# Reading a minibinder interface on a DUF669 protein

A leucine juts from a helix of the target, a DUF669 domain-containing protein from Planctomycetota. With an isoleucine one turn away, it forms a greasy patch in a site otherwise rich in lysine and arginine. The minibinder facing it is a helical protein of 91 residues.

Target sequence: MANLNGFNASEVEPNHVFEAIPAGKYIAAITSSEMKPTKRGDGSYLELELTVIEGEYQNRKVWDRLCINHPNELTQKIARGNLSAICRAVSVLEPKDSVELHNLPMQITVRCKTRPETSEIDNEIKGYTAIPSQETNATEESTNSDPPPWKR

Starting binder sequence: GYYEREKDVKRVLKKLADLMFLYSQNKFKDDEEFKNAVVKTIYEVPPENLDLLIEKYEEFLKNLDESGNPSIFDDVLLLLKEVRKRYREAQ

A model of the two together, with the target as the first chain:
Amino acid sequence: MANLNGFNASEVEPNHVFEAIPAGKYIAAITSSEMKPTKRGDGSYLELELTVIEGEYQNRKVWDRLCINHPNELTQKIARGNLSAICRAVSVLEPKDSVELHNLPMQITVRCKTRPETSEIDNEIKGYTAIPSQETNATEESTNSDPPPWKR
Amino acid sequence: GYYEREKDVKRVLKKLADLMFLYSQNKFKDDEEFKNAVVKTIYEVPPENLDLLIEKYEEFLKNLDESGNPSIFDDVLLLLKEVRKRYREAQ
């Protein structure tokens, strides 16, 4: 319990609540995933929670929904393309379960969109890519089945 | 005729779907390049077929559902309606 006598909100600039992060590229990891049925029940989507893991917006969350099972061919194709991009970004090419993609760093490209009904600004993930190599010699547990000639 | 109009609209809708897929593959430099390609494609349909194209695109959007598709696909509908408005103003 705390005494707030003397506090006057009109004399203090409120902190700005930023619901969306600015458009840009971020280093993030999937921290949660769940398969859910689509609203119409004729498909399913993989709901992904991504957490920014470094930089100014560390710990901020962005979500995506990948309709990897959907009767609309374009929708499914786009979603499966994005899932493939995630798998390639984290070098887990044949996941058996989405949990295998968790806590693996990748670069995400984020944009802002305005909801038509409320004028609220939300984030949308535009793409998933491998972190630009600053460490070079990537070592995906020696999963490279075709090593360079000088190594064999 | 009636089936000719539907055939022409299907052709253009397929081109729009192809552009939307290319957008998802980051094949455009920016959103404006994508929107310009969309507008050019919309103008391939004669004015008398535009209402049918819009109807079919609205149907397409409903089948996409709100899950998992780029928000710019809603902007395609706005571009369709803007072209229709321009045609109606030019009559």

That leucine is Leu74, and the isoleucine is Ile78. At the start, binder helices 1 and 4 cover this patch, helix 2 pairs a negative charge with target Arg111 and Lys126, and helix 3 reaches the target loop carrying Lys39 and Arg40.

All structures and changes in binding described here are a computer model's predictions, not laboratory observations. Each trial makes a mutation in the reference, meaning the best design so far, and is ranked against it.

## The hydrophobic patch and the neighboring strands

Q: Binder Phe73, in helix 4, rests against target Leu74 and Ile78. What does Phe73Leu do?

A: The variant ranks lower, so Phe73 stays. Its placement on the target is too uncertain for new contacts to be described. Leucine is also hydrophobic, but it may lack the reach and broad face with which the ring covers the patch.

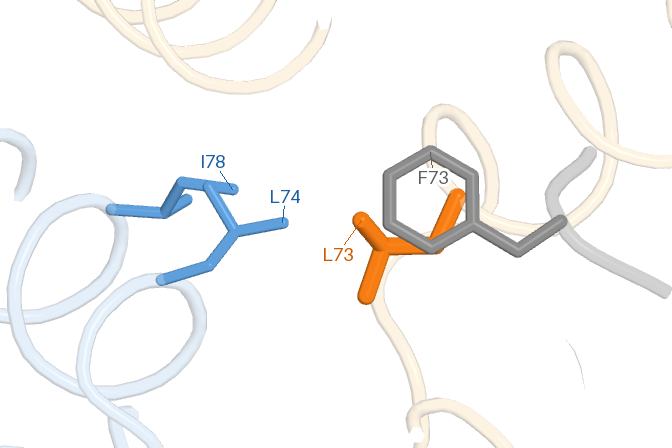
Phe73Leu is shown beside target Leu74 and Ile78, with the old side chain in gray, the new one in orange and target residues in blue. In every panel, a dashed line is a polar contact in that particular model; some don't hold up in repeat predictions, and the text doesn't count them.

Q: Binder Ser67, in helix 3, only grazes target Tyr45, Arg65 and Cys67. How does Ser67Val fare?

A: It ranks higher and becomes the reference. The valine settles against target Tyr45 and Arg65, and binder Phe60 gains contact with target Asn72. An aromatic ring and the carbon stem of an arginine both offer nonpolar surface, which valine's branched side chain probably fits better than a small hydroxyl group does.

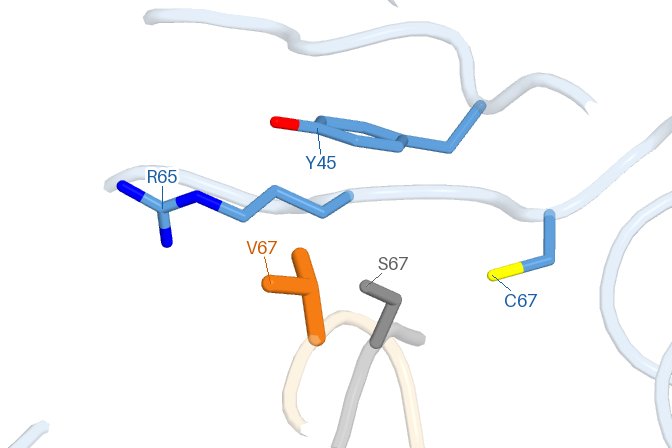
Ser67Val is shown with target Tyr45, Arg65 and Cys67.

Q: In helix 1, binder Ala17 touches target Leu74. What comes of Ala17Leu?

A: The design ranks lower, and alanine is kept. The new leucine still meets Leu74, while binder Asp65 gains a hydrogen bond to the backbone of target Lys39 and binder Ser71 gains one to target Arg111. These gains do not explain the drop. Possibly the larger side chain is awkward in a space that alanine already fills.

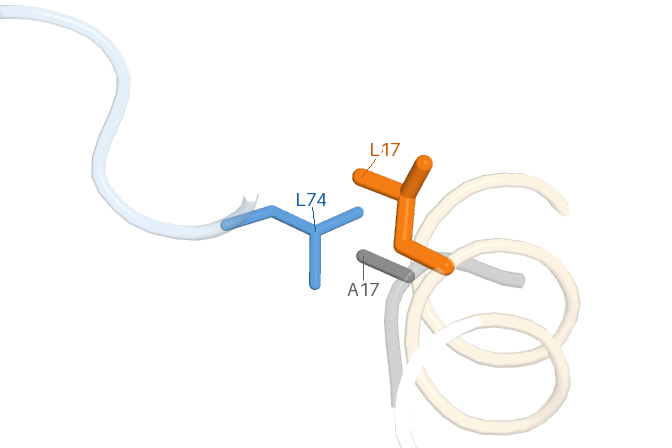
Ala17Leu is shown next to target Leu74.

Q: Binder Asp31, in helix 2, forms salt bridges with target Arg111 and Lys126. Where does Asp31Glu rank?

A: Lower than the reference, which keeps Asp31. Glutamate makes the same salt bridges, but other contacts change. Binder Met20 leaves target Leu74, and binder Ser71 loses its backbone hydrogen bond to target Glu124. The gains include a salt bridge from binder Asp74 to target Lys113. The longer acid may hold its partners only by nudging the rest of the interface.

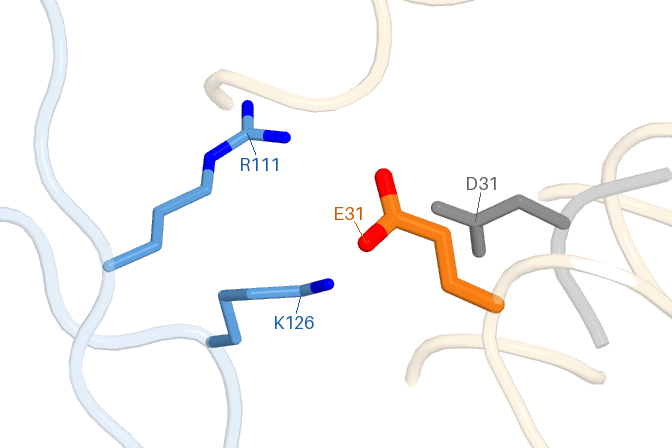
Asp31Glu is shown with target Arg111 and Lys126.

## Helix 3 and the loop beyond it

Q: Binder Val67 lies against target Tyr45 and Arg65. What is the effect of Val67Ala?

A: This variant ranks lower, so valine remains. Alanine only brushes target Arg65 and Cys67, and binder Pro70 loses contact with target Ile78. Serine and alanine both trail valine, which suggests that filling the space matters more than simply removing a hydroxyl group.

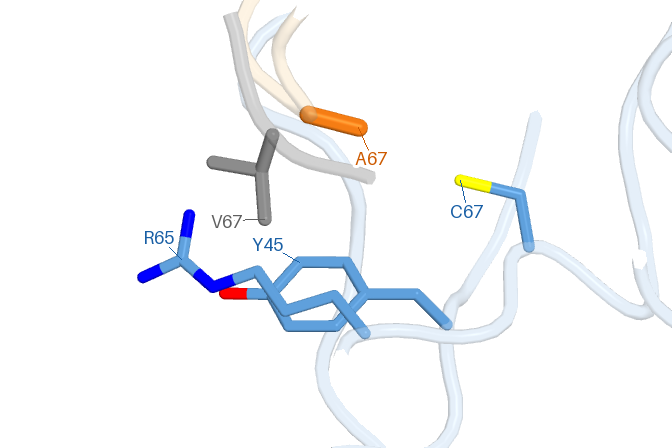
Val67Ala is shown with target Tyr45, Arg65 and Cys67.

Q: Binder Gly68, in the loop after helix 3, makes glancing contact with target Arg65 and Cys67. What happens with Gly68Asp?

A: The mutation ranks lower and is dropped. Aspartate leans on target Cys67, but binder Pro70 comes away from target Ile78, and binder Asp65 trades a hydrogen bond with target Thr38 for one with the Lys39 backbone. Glycine allows backbone angles that other residues resist, and this loop may need them.

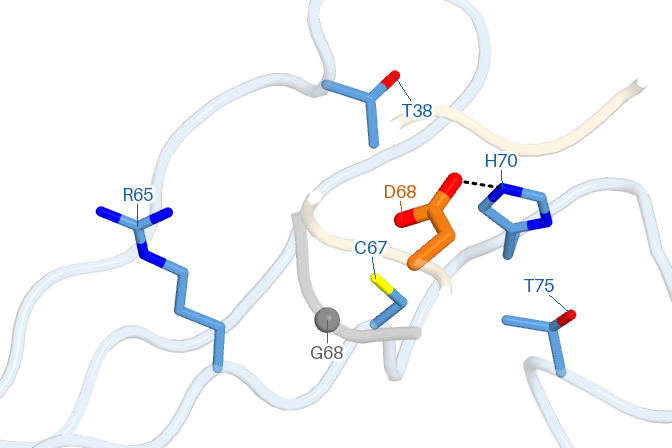
Gly68Asp is shown among target Thr38, Arg65, Cys67, His70 and Thr75.

Q: Binder Glu66, in helix 3, forms a salt bridge with target Lys39. How does Glu66Tyr compare?

A: It ranks lower, leaving the reference unchanged. Tyrosine finds no lasting partner. Binder Phe60 also loses target Asn72, binder Phe73 loses target Leu74, and the backbone of binder Lys62 no longer bonds to target Arg40. The bulky ring may unsettle the fit well beyond its own position.

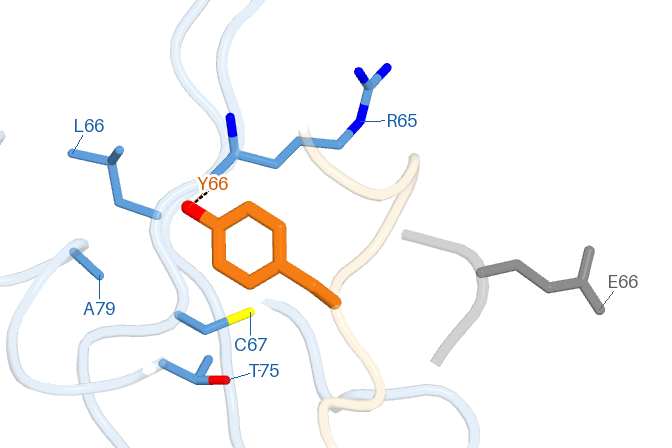
Glu66Tyr is shown with the old binder laid onto the new pose, near target Arg65, Leu66, Cys67, Thr75 and Ala79.

Q: Glu66Gln replaces the same binder glutamate, the partner of target Lys39, with an amide of similar size. What follows?

A: The two designs rank about level, and the reference keeps Glu66. Glutamine holds no steady contact, and the hydrogen bonds from binder Lys62 to target Arg40 and from binder Asp65 to target Thr38 disappear. Asp65 also escapes the like charge of target Asp42, which may offset those losses. In this setting the salt bridge seems dispensable, so tyrosine's problem is more likely its shape.

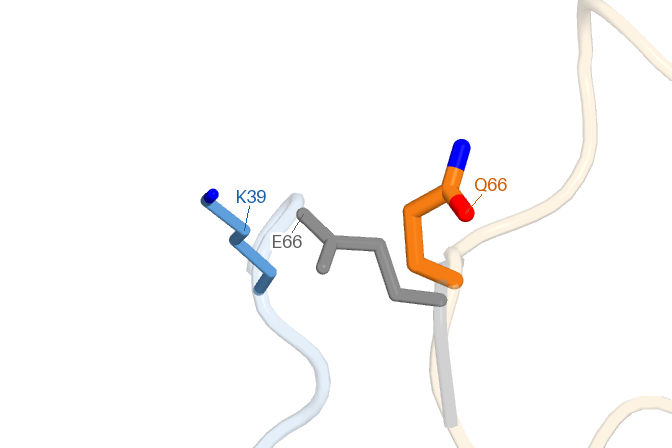
Glu66Gln is shown beside target Lys39.

Q: Earlier in helix 3, binder Phe60 sits against target Asn72. What does Phe60Gln bring?

A: A far lower rank, so Phe60 is retained. Glutamine makes no consistent contact with the target, and binder Tyr23 loses its packing against target Lys126. A new salt bridge from binder Asp74 to target Lys113 does not make up the difference. The ring probably supplies nonpolar bulk near the target's hydrophobic patch, which a flexible amide cannot replace.

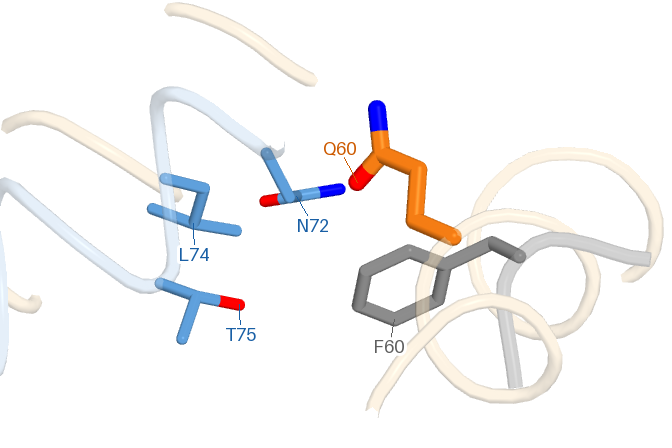
Phe60Gln is shown with target Asn72, Leu74 and Thr75.

Q: Binder Pro70, in the loop before helix 4, contacts target Ile78. How does Pro70Lys turn out?

A: The variant ranks higher, and the reference now carries Ser67Val/Pro70Lys. Lysine forms a salt bridge with target Asp64 and a hydrogen bond to the backbone of target Arg65. Binder Val67 adds contact with target Cys67, although hydrogen bonds to target Thr38 and Arg40 are lost. The likely benefit is that a long, positive side chain reaches an acid that proline cannot use.

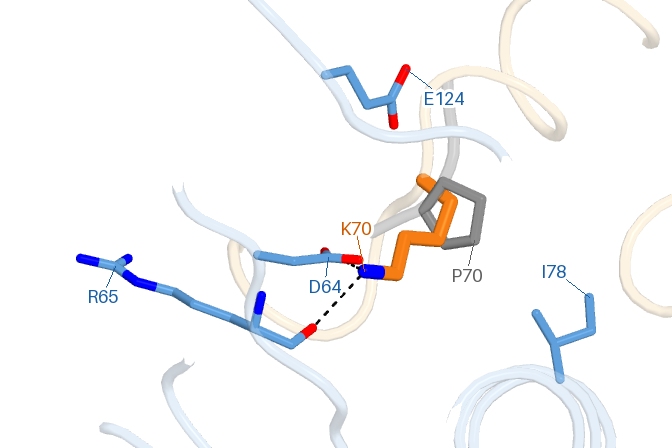
Pro70Lys is shown with target Asp64, Arg65, Ile78 and Glu124.

Q: In this reference, binder Gly68 skims target Cys67, His70 and Thr75. What is the result of Gly68Pro?

A: It ranks far lower, and glycine stays. Proline presses on target Arg65, the binder shifts on the target, and binder Val67 loses target Tyr45. New polar contacts with target Arg111 and Lys113 do not rescue it. Aspartate and proline are very different, so their shared outcome suggests a need for glycine's flexibility or small size.

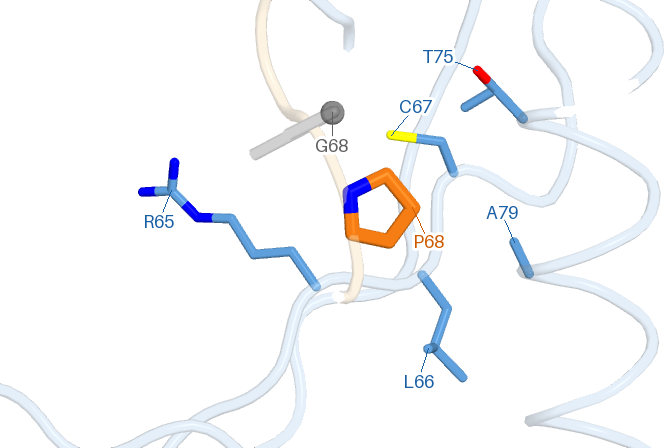
Gly68Pro is shown with the old binder overlaid on the new pose, near target Arg65, Leu66, Cys67, Thr75 and Ala79.

## Helix 1 against the target helix

Q: Binder Ala17 lies against target Leu74. Where does Ala17Phe place the design?

A: Lower than the reference, so Ala17 is carried on. The ring touches Leu74, but binder Phe60 loses its own contact with that leucine, perhaps through competition for the same surface. As with Ala17Leu, the larger side chain reaches no new partner, and space here seems limited.

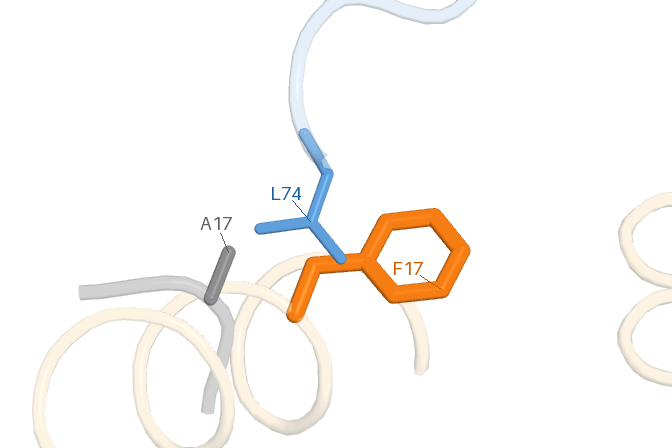
Ala17Phe is shown next to target Leu74.

Q: Farther along helix 1, binder Ser24 touches target Ile78. What does Ser24Ala change?

A: The design ranks far lower, and serine is kept. Alanine contacts target Gly81 instead of Ile78, with no contact changes elsewhere. The hydroxyl group may matter to the local fit, but the contacts do not explain so large a drop.

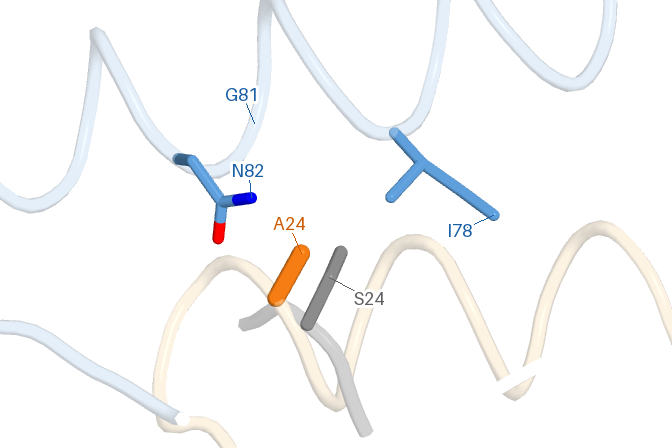
Ser24Ala is shown with target Ile78, Gly81 and Asn82.

## Helix 3 against the target loops

Q: Binder Asn63, in helix 3, hydrogen-bonds through its backbone to target Arg40. How does Asn63Tyr do?

A: It ranks higher and is carried into the reference. Tyrosine nestles against target Arg40, His70 and Asn72, while binder Val67 gives up its contact with target Cys67. Those loop residues all have flat polar groups that can lie against an aromatic ring, so tyrosine probably adds packing where asparagine offers only its backbone.

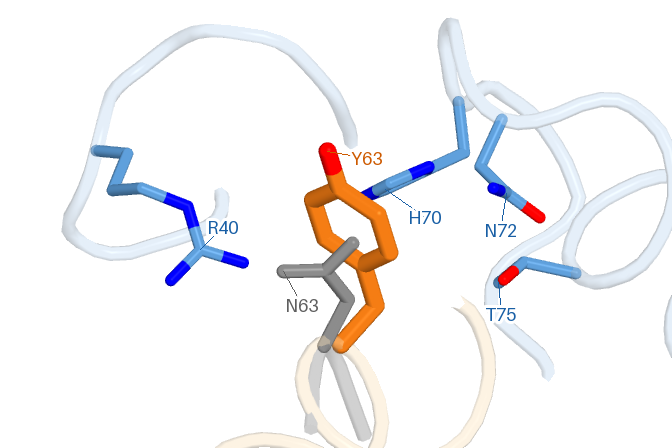
Asn63Tyr is shown with the old binder laid onto the new pose, beside target Arg40, His70, Asn72 and Thr75.

Q: Binder Glu66 now rests against target Thr38 and Lys39 and hydrogen-bonds to the Lys39 backbone. What does Glu66Gln do in this reference?

A: Here it ranks far lower, so Glu66 stays. Glutamine still touches Lys39 but loses Thr38 and the hydrogen bond. In helix 1, binder Tyr23 and Gln25 lose hydrogen bonds to target Lys126 and Tyr128, respectively. The same mutation makes little difference before Lys70 and Tyr63 are in the binder. Glutamate now seems to have a different job, accepting a backbone hydrogen bond, which a carboxylate generally does better than an amide.

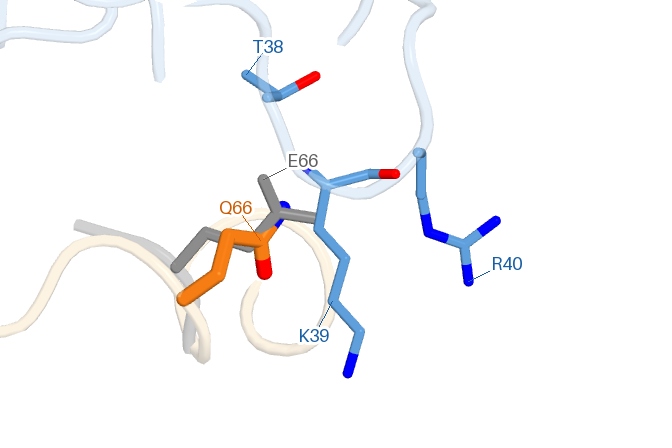
Glu66Gln is shown with target Thr38, Lys39 and Arg40.

## The interface as a whole

The best design overall is Asn63Tyr/Ser67Val/Pro70Lys. It ranks far higher than the start, and its interface is predicted with confidence.

Final binder sequence: GYYEREKDVKRVLKKLADLMFLYSQNKFKDDEEFKNAVVKTIYEVPPENLDLLIEKYEEFLKYLDEVGNKSIFDDVLLLLKEVRKRYREAQ

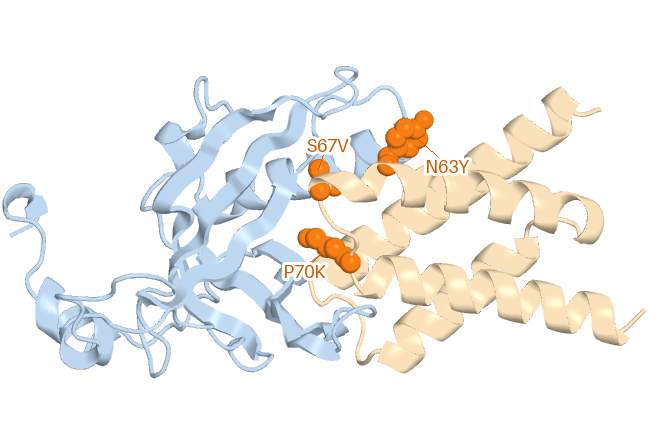
The final complex is shown with the target in pale blue, the binder in pale orange and the Asn63Tyr/Ser67Val/Pro70Lys side chains as orange spheres.

The predictions favor a binder that covers the target's hydrophobic patch with aromatic rings. In the final model, binder Phe60 lies on target Leu74, Thr75 and Ile78, and binder Phe73 also meets Ile78. Along binder helix 3, they favor tyrosine at 63 against target Arg40, His70 and Asn72, glutamate at 66 for the target Lys39 backbone, and a branched nonpolar valine at 67 against target Tyr45 and Arg65. Charges are favored where they reach a partner: lysine at binder position 70 for target Asp64, and aspartate over glutamate at binder position 31, which faces target Arg111 and Lys126 where it is tested.

Small residues are preferred elsewhere on the binder, with alanine at 17, serine at 24 and glycine at 68. The predictions argue against adding bulk at 17, removing the hydroxyl at 24, replacing the loop glycine, shrinking 67 or 73, or putting an amide at 60. They also disfavor tyrosine at 66 and, once its neighbors are in their final form, even glutamine.